User: The target is a bacterial replication initiation protein: MNGGVQLPLRGENFGAYSPSGVEMGRTYLHSVVRQIVLDAYAELGKTVPNKTYVYGETGFVHGGRIRPHRTHQNGTSVDFMVPVLDQANQSVPLPSSPLNRFGYGLEFDDQGRLPGIRIDFDAMVEHLYQLSVAARRHNVTIERVIFDPPLMEKLFRSSRRGAELADILPFMKARPWIRHDEHYHIDFGIPCLPLREYRGN

The starting binder is a nanobody, numbered sequentially along its chain: QVQLVETGGGLVQPGGSLKLSCAASGSISRFNNLGWYRQAPGKQRELVATMGSLGGTASEDSVKGRFTISRDNAKNTVYLQMNSLKPEDTAVYYCNARKGFFDPTNYWGQGTQVTVSS

Backbone model:
């Protein structure tokens, strides 16, 4: 059917950034990466059962890129929308509508705040940690993590585990071409197998 | 619509115990997340303990090991067992039930006062 497999629209503690993005096929990815993402969400349901997570585009990276982009890495990249807390300190999905480009148009201040919501750095730390664990279990390397550099500093200081992430994950230090304050981008290292059937997970 | 009513609050000495109850007017087995929050004067409401639909639990670090959330689906009741109470636990405690994270259905009780004073 398709070159990759699609993430579910929703699970117990996660959902897509946009139902129309799912319908347009913007949430397909390599089967092993899909399993890593789902395994991390399952663990989050055990460790932080009150947190909700939103995944973004998982297909191709298109548009005005300055550098060449390898095709097999496009199928192995995932955007995750930042987890947020409301004014009652409850975890809620990042606001999503056509008017804010399904979350991508939001711009947080340097403290990670918008009116009525703020970035849940603890939830983000736990997610990145569980992604690193799940990736290791599948013998997959996380090759790059992209997030807003000023907010990245707050992420690392949010907890002891946050500080440890700086040492175990390859965060991009240069300011990204496109703002990443409302989402974080993960590149997974999947071997390129251009012509053989793949039986990984 | 589901109503949540907390009971079991009161005055207790440091080191003491209390058990809070949250009676729901409908089935609590339908909710994705059940929780207890607290708010002390002049502070923001904070999560105390939570329970997910698959049985996972979590609690705020300052109460870990001292407070335990549980439920009885037959009685539609959520509990918070509070042991080794400290003055900093003084707050209004609120029961919360969420149908699903992407479902706007979100119920709060009116709260019960817990005061820990020597």
């Amino acid at each position: 059917m398709n070159g990759g497999v699609q993430l579910p629209l929703r699970g117990e503690n996660f959902g897509a950034y946009s139902p129309s993005g799912v319908e347009m096929g913007r949430t397909y990815l390599h089967s092993v990466v899909r399993q890593i993402v789902l395994d991390a969400y399952a663990e989050l349901g055990k460790t932080v059962p009150n947190k909700t997570y939103v995944y973004g585009e998982t297909g191709f990276v298109h548009g005005g890129r300055i550098r060449p982009h390898r095709t097999h890495q496009n199928g192995t990249s995932v955007d995750f929308m930042v987890p947020v807390l409301d004014q009652a300190n409850q975890s809620v999905p990042l606001p999503s509508s056509p008017l804010n480009r399904f979350g991508y148009g939001l711009e947080f201040d340097d403290q990670g705040r918008l009116p009525g919501i703020r970035i849940d750095f603890d939830a983000m730390v736990e997610h990145l940690y569980q992604l690193s664990v799940a990736a290791r279990r599948h013998n997959v390397t996380i090759e790059r993590v992209i997030f807003d550099p000023p907010l990245m500093e707050k992420l690392f200081r949010s907890s002891r585990r946050g500080a440890e992430l700086a040492d175990i994950l390859p965060f991009m230090k240069a300011r990204p071409w496109i703002r990443h304050d409302e989402h974080y981008h993960i590149d997974f290292g999947i071997p390129c197998l251009p012509l053989r059937e793949y039986r990984g997970n | 619509q589901v109503q949540l009513v907390e009971t079991g609050g009161g005055l207790v000495q440091p080191g003491g115990s209390l058990k809070l109850s949250c009676a729901a007017s409908g089935s609590i087995s339908r909710f994705n997340n059940l929780g207890w929050y607290r708010q002390a004067p002049g502070k923001q409401r904070e999560l105390v303990a939570t329970m997910g639909s698959l049985g996972g639990t979590a609690s705020e670090d300052s109460v870990k090991g001292r407070f335990t959330i549980s439920r009885d689906n037959a009685k539609n009741t959520v509990y918070l067992q509070m042991n080794s109470l400290k003055p900093e636990d003084t707050a209004v405690y609120y029961c919360n039930a969420r149908k699903g994270f992407f479902d706007p259905t979100n119920y709060w009780g009116q709260g019960t006062q817990v005061t820990v004073s020597s």

Expert: All structures and outcomes here are computed predictions, with no binding measurements behind them.

User: Does replacing the binder's Asn33 with Ile, in CDR1, improve the fit to the target?

Expert: Yes, predicted binding improves, and this variant becomes the current lead. Asn33 hydrogen-bonds to the backbone of target Pro49 and rests against Asn50, whereas Ile only grazes both. Binder Phe101 gains a contact with target Lys51, so the benefit may be indirect.

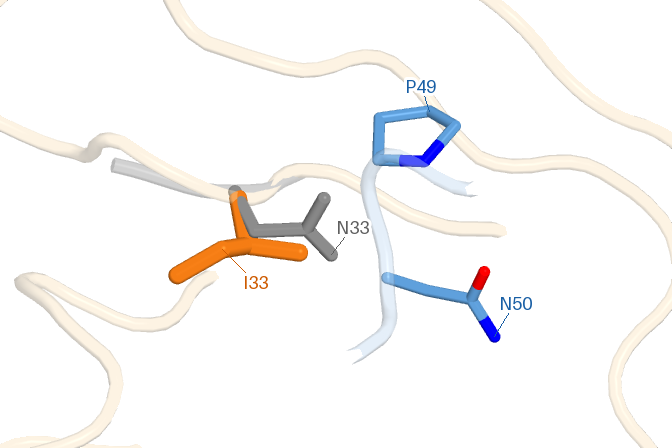
Asn33 to Ile near target Pro49 and Asn50, with the old side chain gray, the new one orange and target residues blue. Here and below, any dashes link polar atoms that lie close in one sampled model; the text goes by what most predictions agree on, which may be fewer bonds.

User: Assume the binder takes Thr50 to Gln in CDR2 and Phe101 to Trp in CDR3. Is binding predicted to drop?

Expert: Yes, sharply, with no reliable pose. In the current lead, Thr50 lies against target Pro49 and Asn50, and Phe101 against Asn13, Asn50, Lys51 and Thr52. Larger side chains may crowd these sites, but either replacement could be responsible.

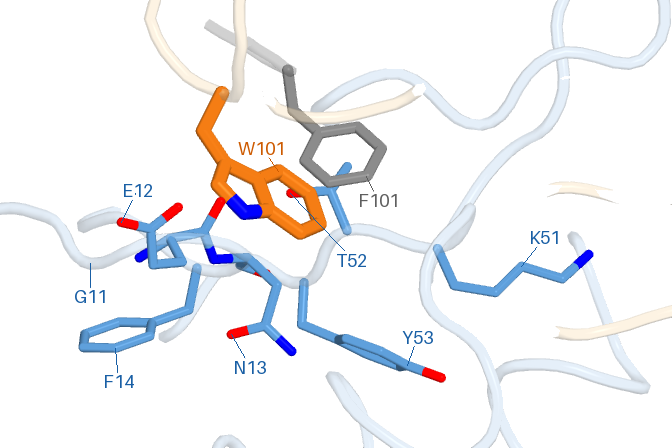
Phe101 to Trp, overlaid on the earlier pose, near target Asn13, Lys51 and Thr52.

User: Do Leu54 to Ser in CDR2 and Phe102 to Gln in CDR3 weaken or strengthen the grip?

Expert: They strengthen the predicted grip, and both join the current lead. Neither Leu nor Ser at 54 holds a steady contact. Phe102 covers target Arg10, Phe14, Gly15, Val54 and Pro93, while Gln instead hydrogen-bonds to Arg10. That patch evidently needs no aromatic ring, though the credit can't be divided.

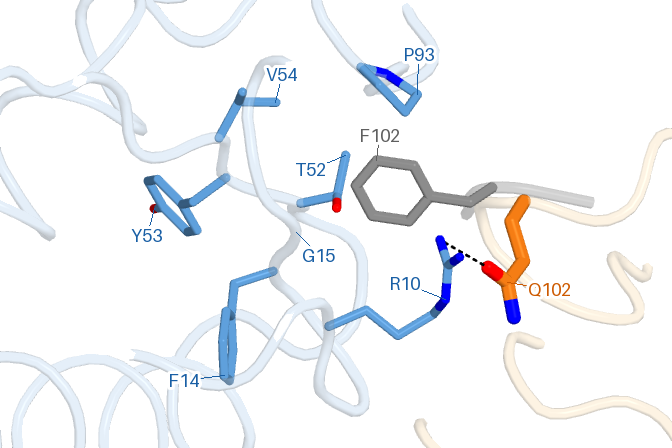
Phe102 to Gln near target Arg10, Phe14, Gly15, Val54 and Pro93.

User: Tell me whether Ser54 to Val, with Asn96 to Gln in CDR3, affects binding.

Expert: It seems to: predicted binding weakens greatly, and the pose becomes uncertain. Ser54 has no stable partner, but Asn96 hydrogen-bonds to target Gln90. Lengthening that amide by one carbon could misalign the bond, although Val may contribute too.

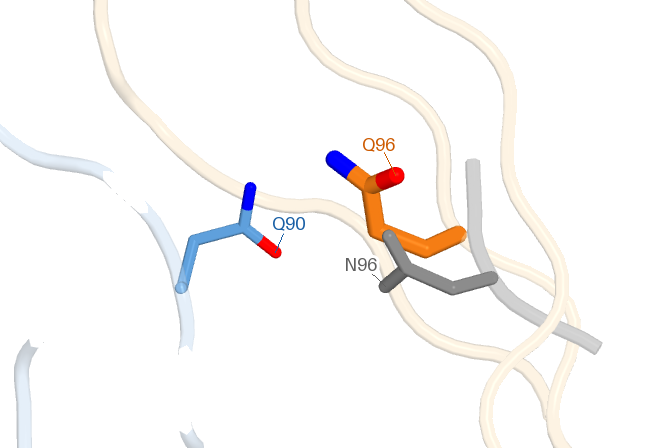
Asn96 to Gln beside target Gln90.

User: True or false: compared with the current lead, Gly56 to Arg in CDR2 changes binding very little.

Expert: False; modelled binding deteriorates badly, leaving no dependable pose. Gly56 just brushes target Lys46 and Pro49. Arg would bring a positive charge near that lysine, so repulsion is plausible.

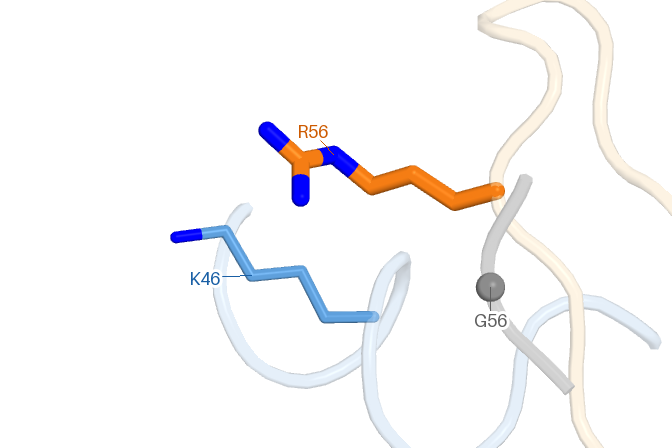
Gly56 to Arg beside target Lys46.

User: Is Gly56 to Thr, together with Asn96 to Gln, likely to be harmful?

Expert: Yes, it is predicted to be very harmful, with no convincing placement. Thr adds a branched side chain where Gly skims target Lys46 and Pro49, and Gln again alters a hydrogen-bond partner of target Gln90. Both variants carrying Gln96 fare poorly, which casts suspicion on it without isolating it.

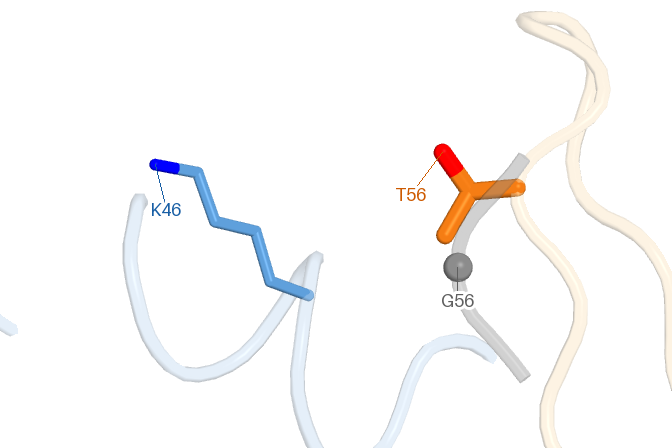
Gly56 to Thr beside target Lys46.

User: Do the binder replacements Gly52 to Ile, in CDR2, and Phe101 to Asp improve complementarity?

Expert: No, predicted binding is far worse, and the pose is unresolved. Ile adds bulk where Gly52 lightly meets target Pro49. Asp swaps the ring lying on target Asn13 and Asn50 through Thr52 for a negative charge near Glu12. Either could be costly.

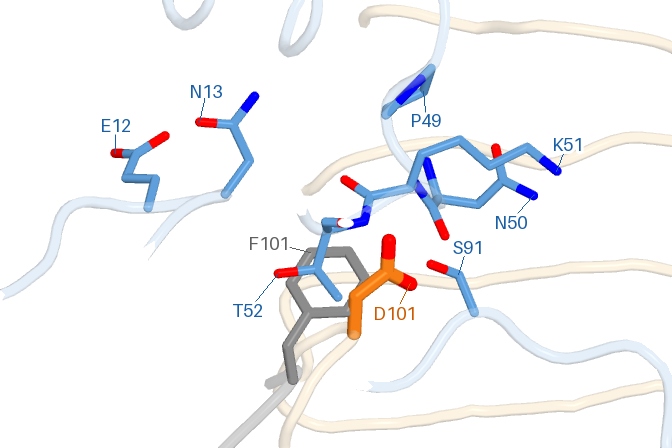
Phe101 to Asp, overlaid on the earlier pose, near target Glu12, Asn13, Asn50, Lys51 and Thr52.

User: Suppose Asn106 to Met is introduced in CDR3. Is binding predicted to fall?

Expert: Yes, steeply, and no trustworthy pose remains. Asn106 hydrogen-bonds to target Gln90. Met is longer and lacks the amide, which suggests this spot needs a polar partner.

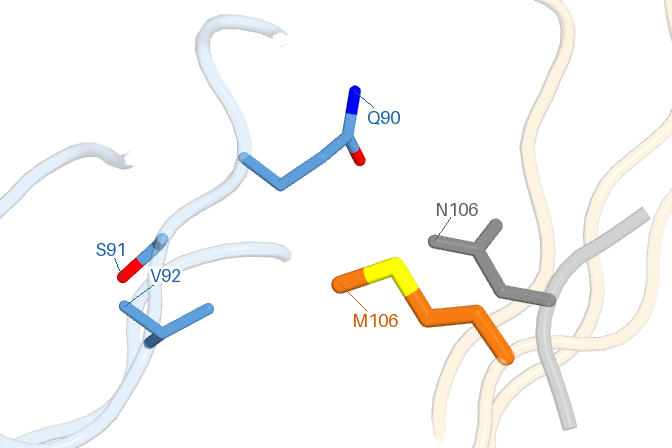
Asn106 to Met near target Gln90, Ser91 and Val92.

User: Does Arg98 to Lys, in CDR3, loosen or tighten the hold?

Expert: It loosens the predicted hold considerably. Both residues hydrogen-bond to the backbone of target Ser91, but only Arg also presses against Gln90. Its broad, flat guanidinium group may provide a fit that charge alone cannot.

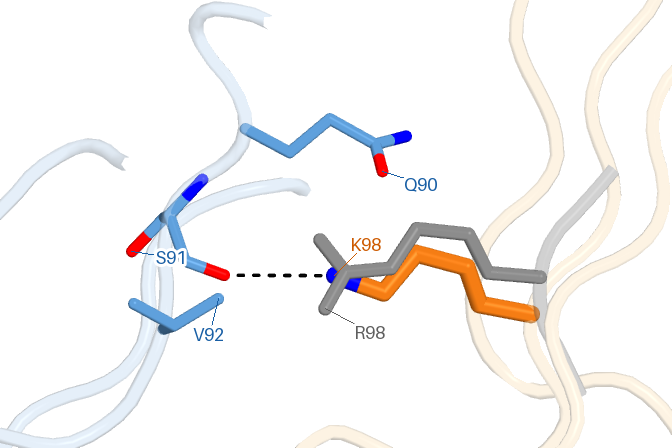
Arg98 to Lys near target Gln90, Ser91 and Val92.

User: Tell me whether Thr57 to Asp in CDR2, with Asn106 to Asp, makes a difference.

Expert: It appears to: computed binding is much weaker, with no settled pose. Thr57 sits at the edge of target Lys46, Thr47 and Pro49. At 106, Asp keeps the shape of Asn but cannot donate a side-chain hydrogen bond to target Gln90. That may matter, as may either new charge.

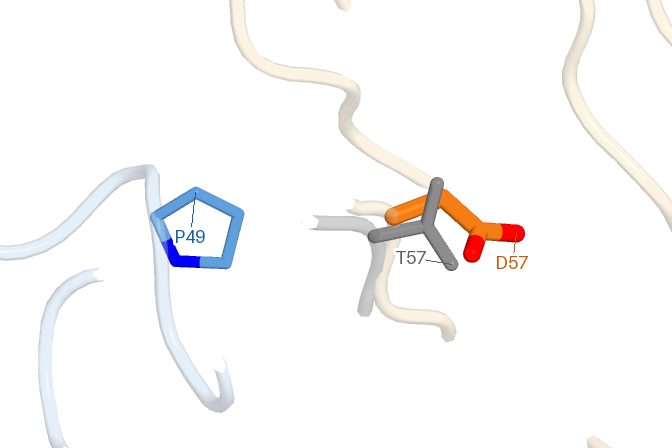
Thr57 to Asp, overlaid on the earlier pose, near target Pro49.

User: True or false: Gly56 to His plus Phe101 to Thr leaves binding about the same.

Expert: False; predicted binding falls a long way. His56 settles against target Lys46. Thr101 keeps contact with target Asn50, Lys51 and Thr52 and hydrogen-bonds to Thr52 and the Glu12 backbone, but no longer rests on Asn13. Binder Gln102 loses its bond to target Arg10. The new bonds evidently don't offset what is lost.

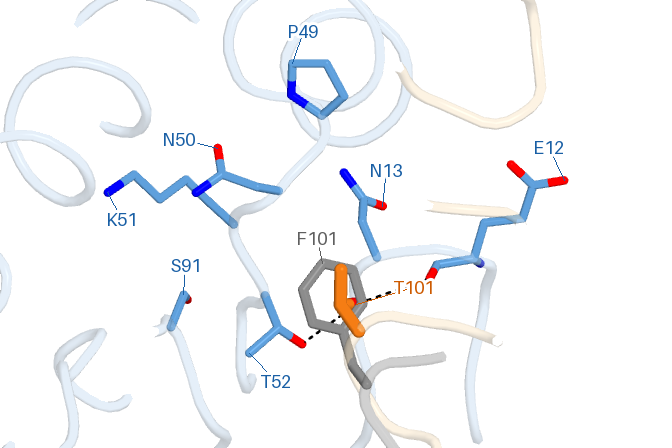
Phe101 to Thr near target Glu12, Asn13, Asn50, Lys51 and Thr52.

User: Is Phe101 to Gly likely to hurt?

Expert: Yes, binding is expected to worsen. The ring's contacts give way to a backbone-to-backbone hydrogen bond with target Glu12. Binder Arg98 gains a bond to the target's Asn50 backbone, and Gln102 leaves target Arg10 to touch Gly15 and bond to the Ala16 backbone. This rearrangement apparently can't replace the ring's packing.

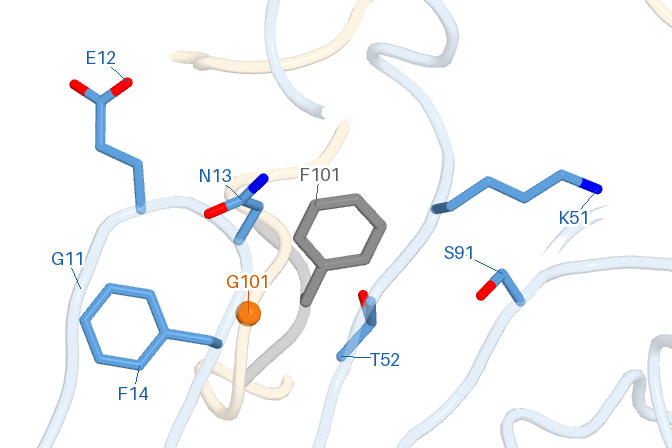
Phe101 to Gly near target Glu12, Asn13, Lys51 and Thr52.

User: Does Arg98 to Gln improve the fit?

Expert: No, modelled binding worsens drastically, without a credible pose. Gln is shorter and neutral, and may not both cover target Gln90 and reach the Ser91 backbone. Together with the Lys result, this points to a need for Arg itself.

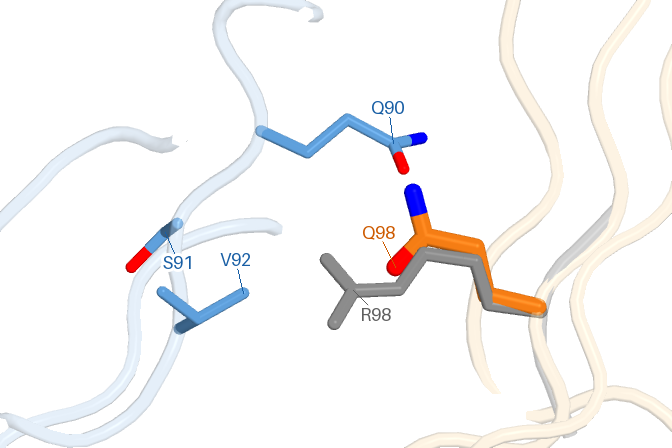
Arg98 to Gln, overlaid on the earlier pose, near target Gln90, Ser91 and Val92.

User: Assume Gly56 to His is introduced alone. Is binding predicted to drop?

Expert: No, it's predicted to rise, and this variant becomes the current lead. His rests on target Lys46, which Gly hardly reaches, though binder Gln102 loses its bond to target Arg10. A mostly neutral ring may suit the lysine better than positively charged Arg does. This also implicates Thr101 in the earlier pairing's loss.

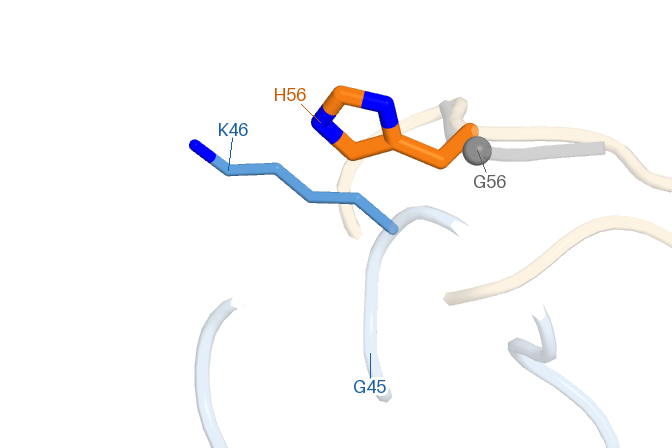
Gly56 to His near target Gly45 and Lys46.

User: Do Ser53 to Leu and His56 to Gly, both in CDR2, weaken or strengthen the grip?

Expert: They weaken the predicted grip greatly. Leu53, like Ser, only skims target Glu12, and Gly56 gives up the packing on Lys46, although binder Ser54 gains a hydrogen bond to Glu12. Removing His undoes a gain, but Leu's share is unclear.

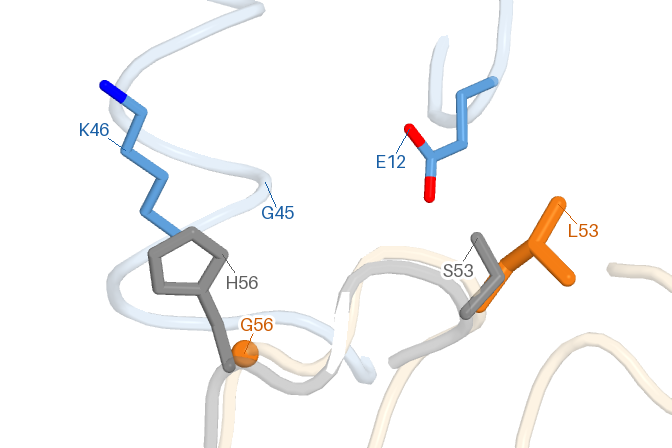
His56 to Gly and Ser53 to Leu near target Glu12, Gly45 and Lys46.

User: Which design is best overall?

Expert: The one carrying Asn33 to Ile, Leu54 to Ser, Gly56 to His and Phe102 to Gln. It has a confident pose and is predicted to bind far better than the start: QVQLVETGGGLVQPGGSLKLSCAASGSISRFNILGWYRQAPGKQRELVATMGSSGHTASEDSVKGRFTISRDNAKNTVYLQMNSLKPEDTAVYYCNARKGFQDPTNYWGQGTQVTVSS

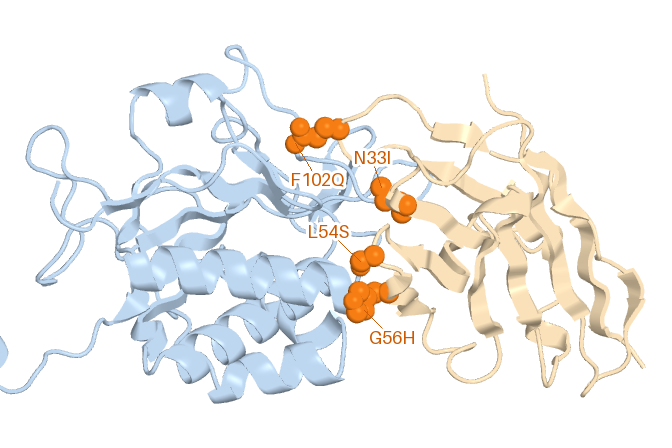
The final complex, with the target pale blue, the binder pale orange and side chains that differ from the start as orange spheres.

User: What does this target want from a binder?

Expert: The predictions favor short amides at binder positions 96 and 106, hydrogen-bonding to target Gln90, with framework Tyr37 and Trp108 packed around it. Nearby, Arg98 bonds to the target's Ser91 backbone, and the binder's Arg45 backbone to Asn89.

They also favor Phe101 against target Asn13 and Asn50 through Thr52, His56 on Lys46, and Ile33, Thr50 and Ala58 along the target's Pro49 and Asn50. Position 102 accepts polar Gln, which ends up against target Pro93.

They disfavor Arg at 56, Lys or Gln at 98, Met at 106 and small residues at 101. Gln96, Asp106 and Trp or Asp at 101 are suspect, but appear only alongside other replacements. Extra hydrogen bonds don't appear to make up for lost ring packing at 101.